An arginine projects from a helix of this bacterial nuclear transport factor 2 family protein, with a cluster of aromatic side chains close by. The binder modelled against this surface is an antibody Fv.

Target sequence: MATDAEIARIEAVLNEFHAAASHADEARYLALLSPEAVLLGTDGGERWAGEAYRSFIHSYFSRGIGWTYVPSQRSVELAADGRTAWFDERLENESYGACRGTGVLQVRDNEWKIEHYNLSVPIPNQIAEEVVSRIRETSESR

Starting Fv: VH: QVQLQQSGTELKKPGASVKISCKATGYTSRWYFIEWIKQRPGHGLEWIGEIVPFFGNVNYNENFKGKATFTANTSSNTVYMQLSSLTSEDSAVYYCARHDYQEPAVYWGQGTLVTVSA VL: DIVMTQSQKFMSTSVGDRVSVTCKASQNVGKDLAWYQEKPGQSPKTLIYSATNRASGVPDRFTGSASGTDFTLTITNVQSEDLAEYFCQQAYSLPLTFGGGTKLEIK

Folding the sequences together gives this model.
């Protein structure tokens, strides 16, 4: 069973993660990540891990280039050992619209650290066939 | 494989302006930076500045503020550098270069020679 | 501004030799250091990124290393086609800055 206190700490980390990104605050952002943290972006080729993730963040945030995802409807689950958690959340972004964030956190040195964050743009069922067709065209033109 | 193609050689008179294009092909990511670099004999390589086409953000080396202006046409994957109020000190080879965020190796254009003479 | 110093402006070597090109940053740049090769009549080409990683297609005789703010490009078994000028560049902090270059001649 998750305690309300641990869930609140996890929620604070995730809120800080998005706030740091929105302000392009490199130190705040990187402090929330484990050493081997992974970010998956909205494009299938976008995967940053460990030092590559930190380099990507430095490249953009040092230039004052951040991004804003406004979270809502977050669900957090705590593992039985109280040291691992997973979550899903809705996100709103000015450029991409409605997005989904999912990921995993782990306790490291008595602090919750992000191990994995996956960012996606869900495809509405009503246009899924059209979108799939367009994706196939892009792959074939490569 | 990213390839960068720059516009051709320019011969200009002092006081004129010039616009150099840099077109990317083979590109799959939109998170790239396009860097502009000046090369003159005896002066090495100088960073002029950069544009991040997806975000529209530009950063200029202080030494080139007012001299260089960057723009982009993202639908054609082309960026431009305009150099204004040309002097003989602007005679150089100008490179565009692209930074790939997944493999942060830099890919260079072929260079554009600009010659400014009276 | 971060100053990148390549103290060796000119180097001469022979095919089969081992040569090291050095570059010193005036302050910490982490691993955000690249090495470029500019052959006569050609544009620069990336050899090493992130201080130690070879770019795609670069022979394994090119090796990048770092110790603090001291960076080294080592070329083993030098080949005649390695005739070029070699530049380091930091990408940690704006403005981006380059070393002055090292011209390598092959005898």
């Amino acid at each position: 069973m998750a305690t309300d206190a641990e869930i609140a700490r996890i929620e604070a980390v995730l809120n800080e993660f998005h706030a740091a990104a929105s302000h392009a605050d490199e130190a705040r952002y990187l402090a929330l990540l484990s050493p081997e943290a992974v970010l998956l972006g909205t494009d299938g080729g976008e995967r940053w891990a460990g030092e590559a993730y930190r380099s990507f963040i430095h490249s953009y945030f040092s230039r004052g280039i951040g991004w804003t995802y406004v979270p809502s409807q977050r669900s957090v689950e705590l593992a039985a050992d109280g040291r691992t958690a997973w979550f899903d959340e809705r996100l709103e972004n000015e450029s991409y619209g409605a997005c989904r964030g999912t990921g995993v956190l782990q306790v490291r040195d008595n602090e919750w650290k992000i191990e994995h964050y996956n960012l996606s743009v869900p495809i509405p069922n009503q246009i899924a066939e059209e979108v799939v067709s367009r994706i196939r065209e892009t792959s074939e033109s490569r | 494989q990213v390839q960068l193609q720059q516009s051709g050689t320019e011969l200009k008179k002092p006081g004129a302006s010039v616009k150099i294009s840099c077109k990317a092909t083979g590109y799959t990511s939109r998170w790239y930076f396009i860097e502009w670099i000046k090369q003159r004999p005896g002066h090495g390589l100088e960073w002029i500045g950069e544009i991040v086409p997806f975000f529209g953000n530009v950063n200029y080396n202080e030494n080139f503020k007012g001299k260089a202006t960057f723009t982009a046409n993202t639908s054609s994957n082309t960026v431009y550098m305009q150099l204004s109020s040309l002097t003989s000190e602007d005679s150089a080879v100008y490179y565009c270069a692209r930074h790939d965020y997944q493999e942060p190796a830099v890919y260079w254009g072929q260079g554009t020679l600009v010659t400014v003479s009276a | 501004d971060i100053v990148m110093t390549q103290s060796q402006k000119f180097m001469s070597t022979s095919v089969g030799d081992r040569v090291s090109v050095t570059c010193k940053a005036s302050q910490n740049v982490g691993k955000d250091l690249a090495w470029y090769q500019e052959k006569p009549g050609q544009s620069p080409k990336t050899l090493i990124y992130s201080a130690t990683n070879r770019a795609s297609g670069v022979p394994d005789r090119f090796t990048g290393s770092a110790s603090g703010t001291d960076f080294t490009l080592t070329i083993t078994n030098v080949q005649s086609e390695d005739l070029a000028e070699y530049f380091c560049q930091q990408a940690y902090s704006l403005p981006l800055t380059f070393g002055g270059g090292t011209k390598l001649e092959i005898k």

All structures and binding changes described here come from computational prediction, not from the laboratory. The prefixes H: and L: mark the binder's heavy and light chains, and target residues carry no prefix. Numbering is sequential along each chain and follows no antibody scheme.

In the starting complex, that arginine, Arg63, is met by H:Phe33, H:Glu50 and L:Leu94. CDR-H1 lies against the aromatic cluster of Phe56, Tyr60 and Trp67, CDR-H2 covers Ile65, and CDR-L3 reaches His58. Each design makes one substitution in the current lead, which at first is the starting Fv.

The first design changes H:Gly56 to Arg in CDR-H2, where the glycine has no steady contact with the target. Predicted affinity, with the current lead as reference, is maintained. The arginine finds no partner either, so its charge probably goes unused, and the glycine stays.

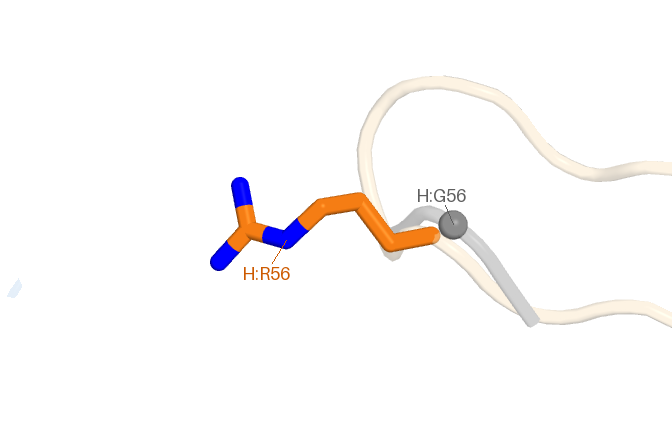
H:Gly56 to Arg, with no target residue near enough to draw; close-ups show the old side chain in gray, the new one in orange and target residues in blue. These views use one predicted model apiece and draw its polar contacts as dashes; the description keeps to bonds found in a majority of the models.

In CDR-L3, L:Ala91 makes no lasting contact with the target. After L:Ala91 to Leu, computed affinity stands level with that of the current lead. The leucine does not engage the target, and elsewhere H:Arg30 stops packing on Tyr96. The extra bulk seems tolerated without being useful, and it is not carried forward.

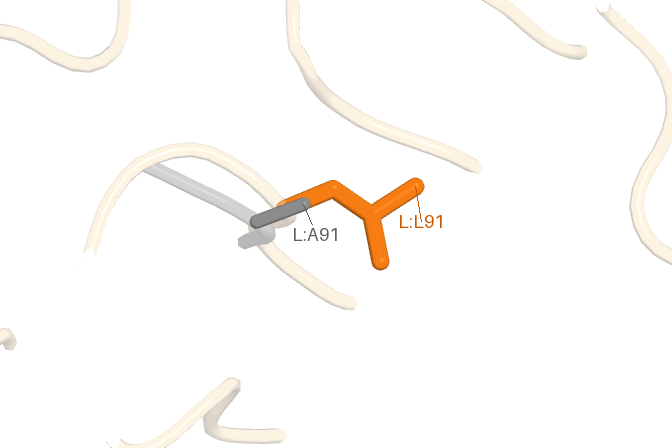
L:Ala91 to Leu, with no target residue within drawing range.

L:Leu96, in the same loop, only grazes Arg63. Once L:Leu96 to Phe is introduced, the Fv is predicted to become a weaker binder. The new ring packs on Arg63, but L:Leu94 ceases to do so. The larger residue may displace its neighbor, showing how a new contact can come at the price of an old one. Leucine is retained.

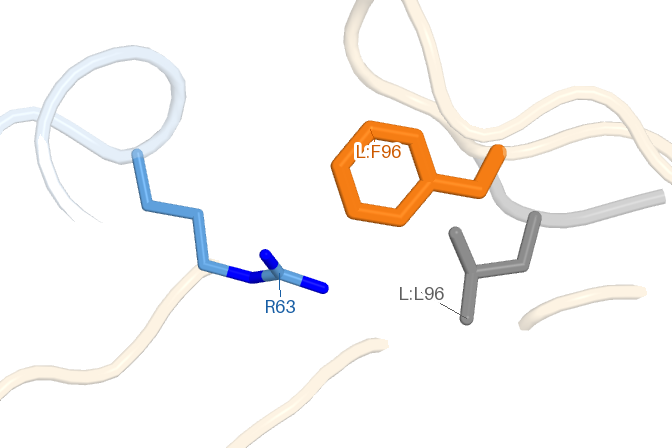
L:Leu96 to Phe beside the target's Arg63.

The next design changes L:Tyr92 to Ser, at a CDR-L3 position that packs on His58 and joins it in a backbone hydrogen bond. Predicted affinity decreases relative to the current lead. Serine keeps neither interaction, although L:Asp32 now hydrogen-bonds to His58 and H:Phe54 packs on Tyr96. These gains apparently cannot replace an aromatic ring lying against the histidine, and the tyrosine stays.

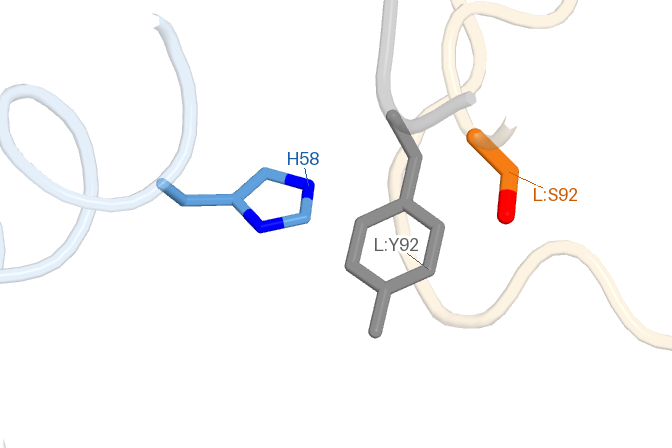
L:Tyr92 to Ser, shown with the target's His58.

H:Thr28, in CDR-H1, has no stable contact with the target. Modelled affinity after H:Thr28 to Asp stands level with that of the current lead. The target's Arg142 is nearby, but the aspartate forms no steady pair with it. Proximity of opposite charges seems insufficient here, and the substitution is set aside.

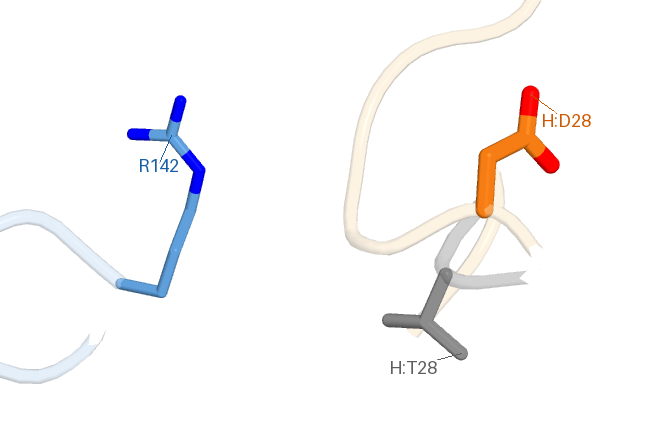
H:Thr28 to Asp near the target's Arg142.

Another design changes L:Leu96 to Ile, revisiting the residue that brushes Arg63. The Fv is predicted to be neither a tighter nor a weaker binder. Isoleucine loses even that light touch, which suggests that the touch contributes little. The position appears to accept an aliphatic side chain of leucine's size more readily than a ring. The lead is unchanged.

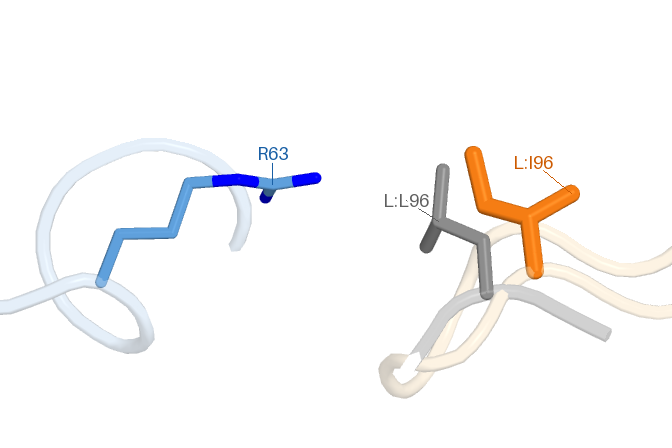
L:Leu96 to Ile, with the target's Arg63.

H:Glu50, in CDR-H2, packs against Arg63 and forms a salt bridge with it. Following H:Glu50 to Gln, predicted affinity falls far below that of the current lead. No reliable binding arrangement emerges, so the new contacts cannot be described. Glutamine has nearly the shape of glutamate but lacks its charge, which points to the salt bridge as an anchor of the interface. Glutamate is kept.

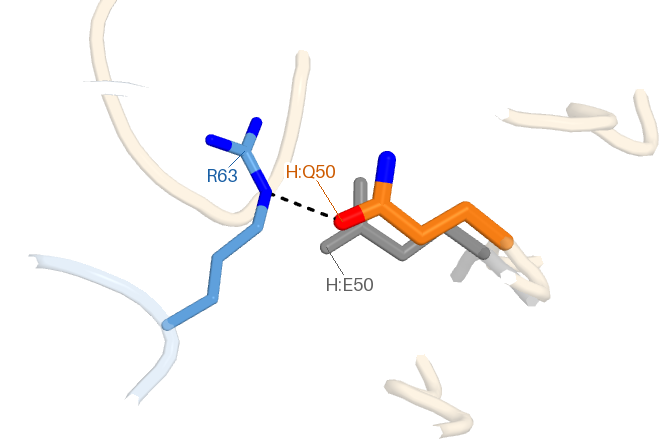
H:Glu50 to Gln, with the target's Arg63.

H:Phe33, in CDR-H1, packs on Tyr60 and Arg63. After H:Phe33 to Ile, computed affinity stands above that of the current lead. Isoleucine packs on the same residues, and H:Glu35 gains a salt bridge to Arg63. The smaller side chain probably preserves the hydrophobic contact while leaving room for the carboxylate to approach. This design becomes the current lead.

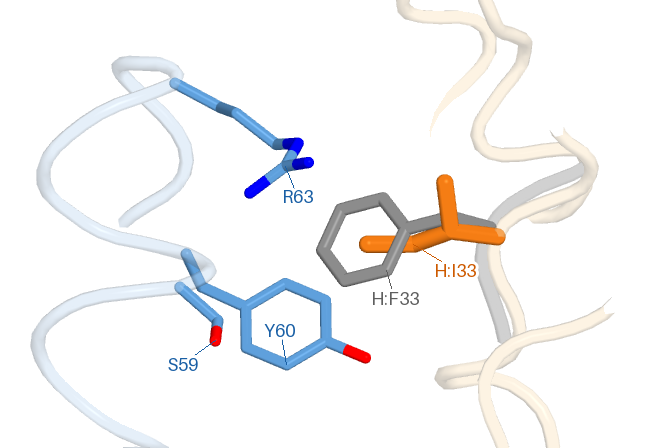
H:Phe33 to Ile among the target's Ser59, Tyr60 and Arg63.

In this lead, H:Tyr101 of CDR-H3 makes only glancing contact with Trp48 and Tyr60. Once H:Tyr101 to Arg is introduced, the Fv becomes a weaker binder in the prediction. Arginine does pack on Trp48, but a flexible, charged side chain may suit these largely aromatic surroundings less well than a ring. The substitution is dropped.

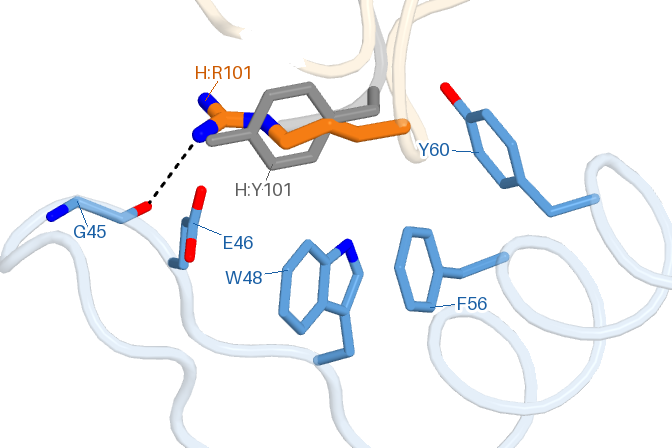
H:Tyr101 to Arg, with the target's Gly45, Glu46, Trp48, Phe56 and Tyr60.

The next design changes H:Phe55 to Gly, where the CDR-H2 ring packs on Ile65. Predicted affinity decreases sharply against the current lead. Glycine makes no steady contact with the target. Removing the ring likely uncovers hydrophobic surface on Ile65 and may also loosen the binder's loop, so phenylalanine remains.

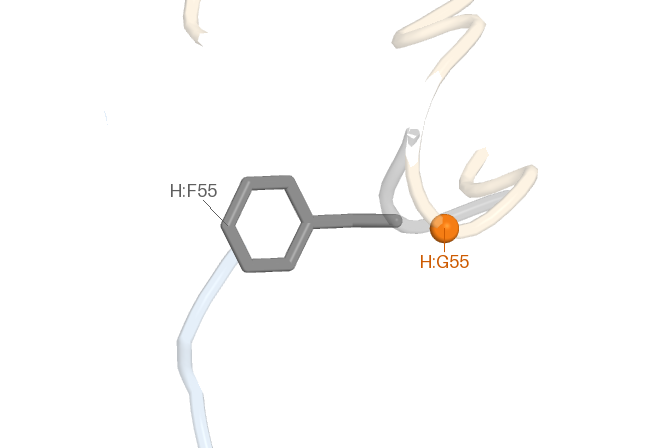
H:Phe55 to Gly, with the old binder laid onto the new pose and no target residue close enough to draw.

L:Tyr92 to Ser is now tried in the lead carrying H:Ile33, where the tyrosine still packs on His58 and shares a backbone hydrogen bond with it. Computed affinity stands below that of the current lead. Serine again loses His58, and H:Phe55 loses Ile65, while H:Phe54 picks up Ser95 and Tyr96 and H:Asn59 hydrogen-bonds to the Arg63 backbone. The tyrosine, which is kept, may help hold the whole Fv in register.

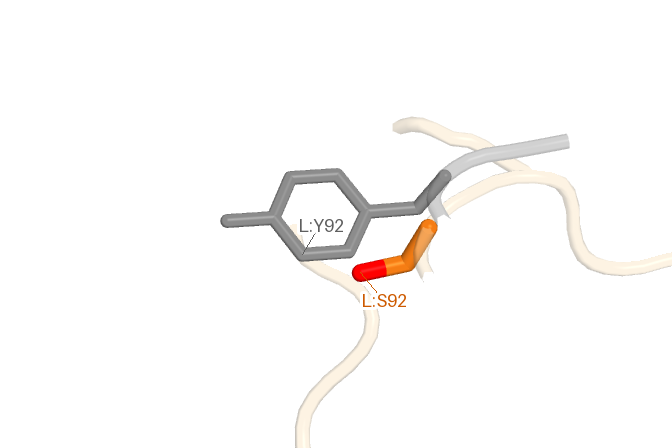
L:Tyr92 to Ser, with the old binder superposed on the new pose and no target residue in drawing range.

H:His99, in CDR-H3, has no persistent contact with the target. Once H:His99 to Arg is introduced, the Fv is predicted to become a tighter binder. The new arginine lies close to Arg63, a meeting of like charges that does not explain the gain. The benefit may be indirect, since H:Asn57 gains a hydrogen bond to the Gly64 backbone and H:Tyr101 gains a backbone hydrogen bond with Tyr60. The current lead now carries H:Ile33 and H:Arg99.

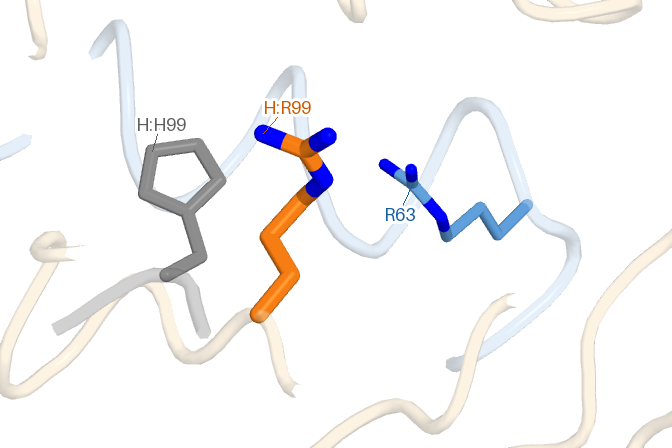
H:His99 to Arg near the target's Arg63.

H:Trp31, in CDR-H1, packs on Trp48, Phe56, Tyr60 and Trp67, hydrogen-bonds to Glu46, and has a backbone hydrogen bond with Tyr60. Following H:Trp31 to Phe, predicted affinity drops steeply relative to the current lead. Phenylalanine keeps only the interactions with Tyr60, and the newly gained bonds of H:Asn57 and H:Tyr101 disappear. The site appears to need both the breadth of the indole and its NH donor, so tryptophan stays.

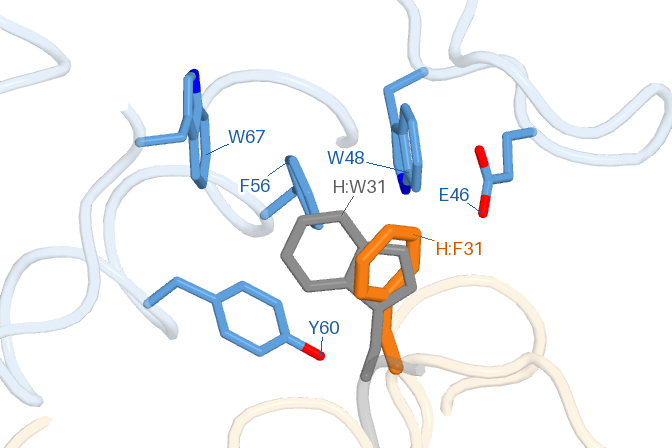
H:Trp31 to Phe, with the target's Glu46, Trp48, Phe56, Tyr60 and Trp67.

The adjacent H:Arg30 packs on Tyr96 and hydrogen-bonds to it. Modelled affinity after H:Arg30 to Ile stands far below that of the current lead. Isoleucine scarcely reaches Tyr96, and H:Tyr101 loses its backbone hydrogen bond with Tyr60. A short, branched hydrocarbon probably cannot match the reach and polar tip of arginine, which is retained.

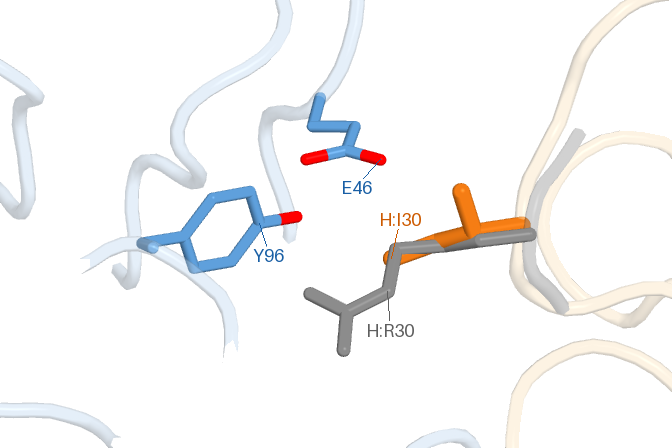
H:Arg30 to Ile, with the target's Glu46 and Tyr96.

Another design changes H:Arg99 to Gly, removing the positive charge beside Arg63. The Fv is expected to become a weaker binder. Glycine makes no steady contact, H:Asn57 loses its bond to Gly64, and H:Tyr101 no longer packs on Tyr60. Arginine thus fares better than either histidine or glycine, perhaps by supporting the surrounding loops, and it stays in the lead.

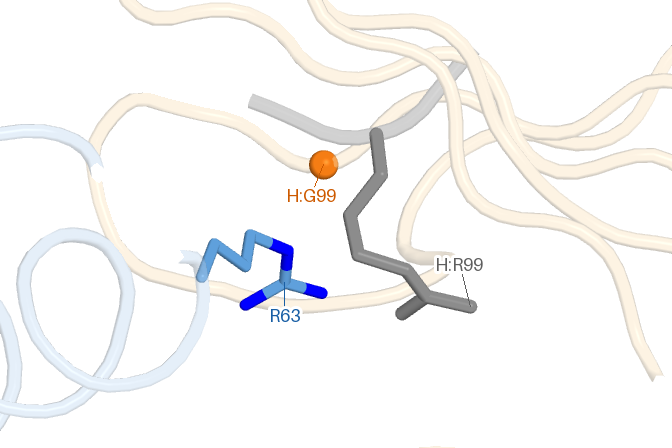
H:Arg99 to Gly, with the target's Arg63.

H:Tyr101 now packs on Phe56, Ser59, Tyr60 and Arg63, besides its backbone hydrogen bond with Tyr60. Following H:Tyr101 to Phe, predicted affinity increases over that of the current lead. The ring keeps Phe56, Ser59 and Tyr60 but leaves Arg63, and the backbone hydrogen bond switches to Trp48. Elsewhere, H:Phe55 gains packing on Tyr60 and H:Trp31 on Glu46, while H:Tyr32 replaces H:Trp31 in backbone bonding with Tyr60. H:Ile33 loses Tyr60, and the H:Glu35 salt bridge disappears. Taken with the arginine result, this suggests that the position prefers a nonpolar ring, which may settle more easily without a hydroxyl. The substitution is carried forward.

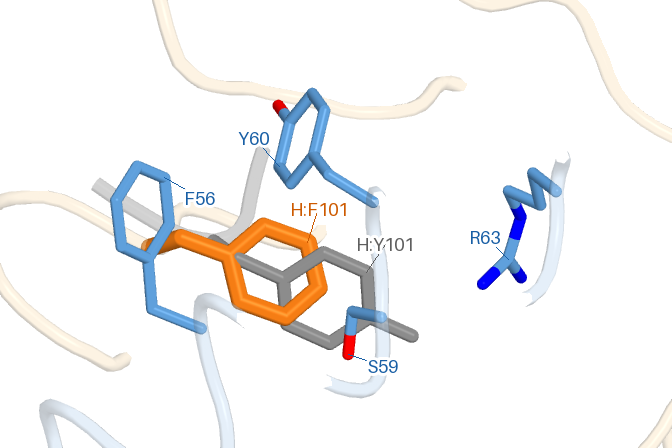
H:Tyr101 to Phe, with the target's Phe56, Ser59, Tyr60 and Arg63.

The best design overall combines H:Phe33 to Ile, H:His99 to Arg and H:Tyr101 to Phe, with the light chain unchanged. It is predicted to bind far better than the starting Fv, through a confidently modelled interface.

Final Fv: VH: QVQLQQSGTELKKPGASVKISCKATGYTSRWYIIEWIKQRPGHGLEWIGEIVPFFGNVNYNENFKGKATFTANTSSNTVYMQLSSLTSEDSAVYYCARRDFQEPAVYWGQGTLVTVSA VL: DIVMTQSQKFMSTSVGDRVSVTCKASQNVGKDLAWYQEKPGQSPKTLIYSATNRASGVPDRFTGSASGTDFTLTITNVQSEDLAEYFCQQAYSLPLTFGGGTKLEIK

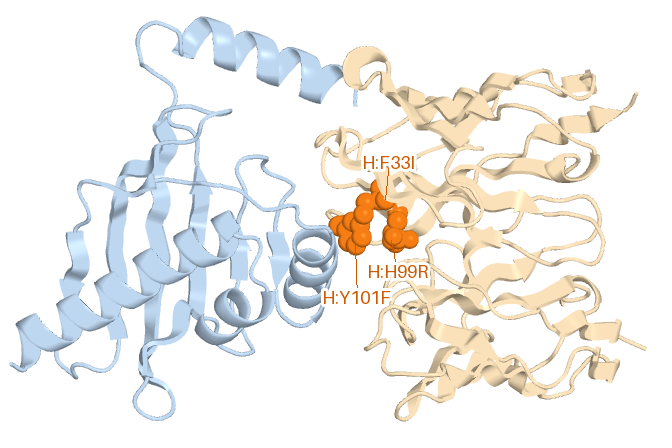
The whole final complex, with the target in pale blue, the binder in pale orange and the side chains that differ from the start as orange spheres.

For this target, the predictions favor a negative charge at H:50 to pair with Arg63, and a tryptophan at H:31 to span the aromatic cluster and hydrogen-bond to Glu46. They also favor a long hydrogen-bonding side chain at H:30 for Tyr96, and aromatic rings at H:55 for Ile65 and at L:92 for His58. Around these anchors, they prefer a compact hydrophobic residue at H:33, a nonpolar ring at H:101, and arginine at H:99, whose role seems indirect.

The predictions weigh against neutralizing H:Glu50, shrinking the other anchors, placing a positive charge at H:101 or crowding L:96 with a ring. Added charge or bulk at H:28, H:56 and L:91, where the side chains tried make no steady contact with the target, brings no predicted benefit.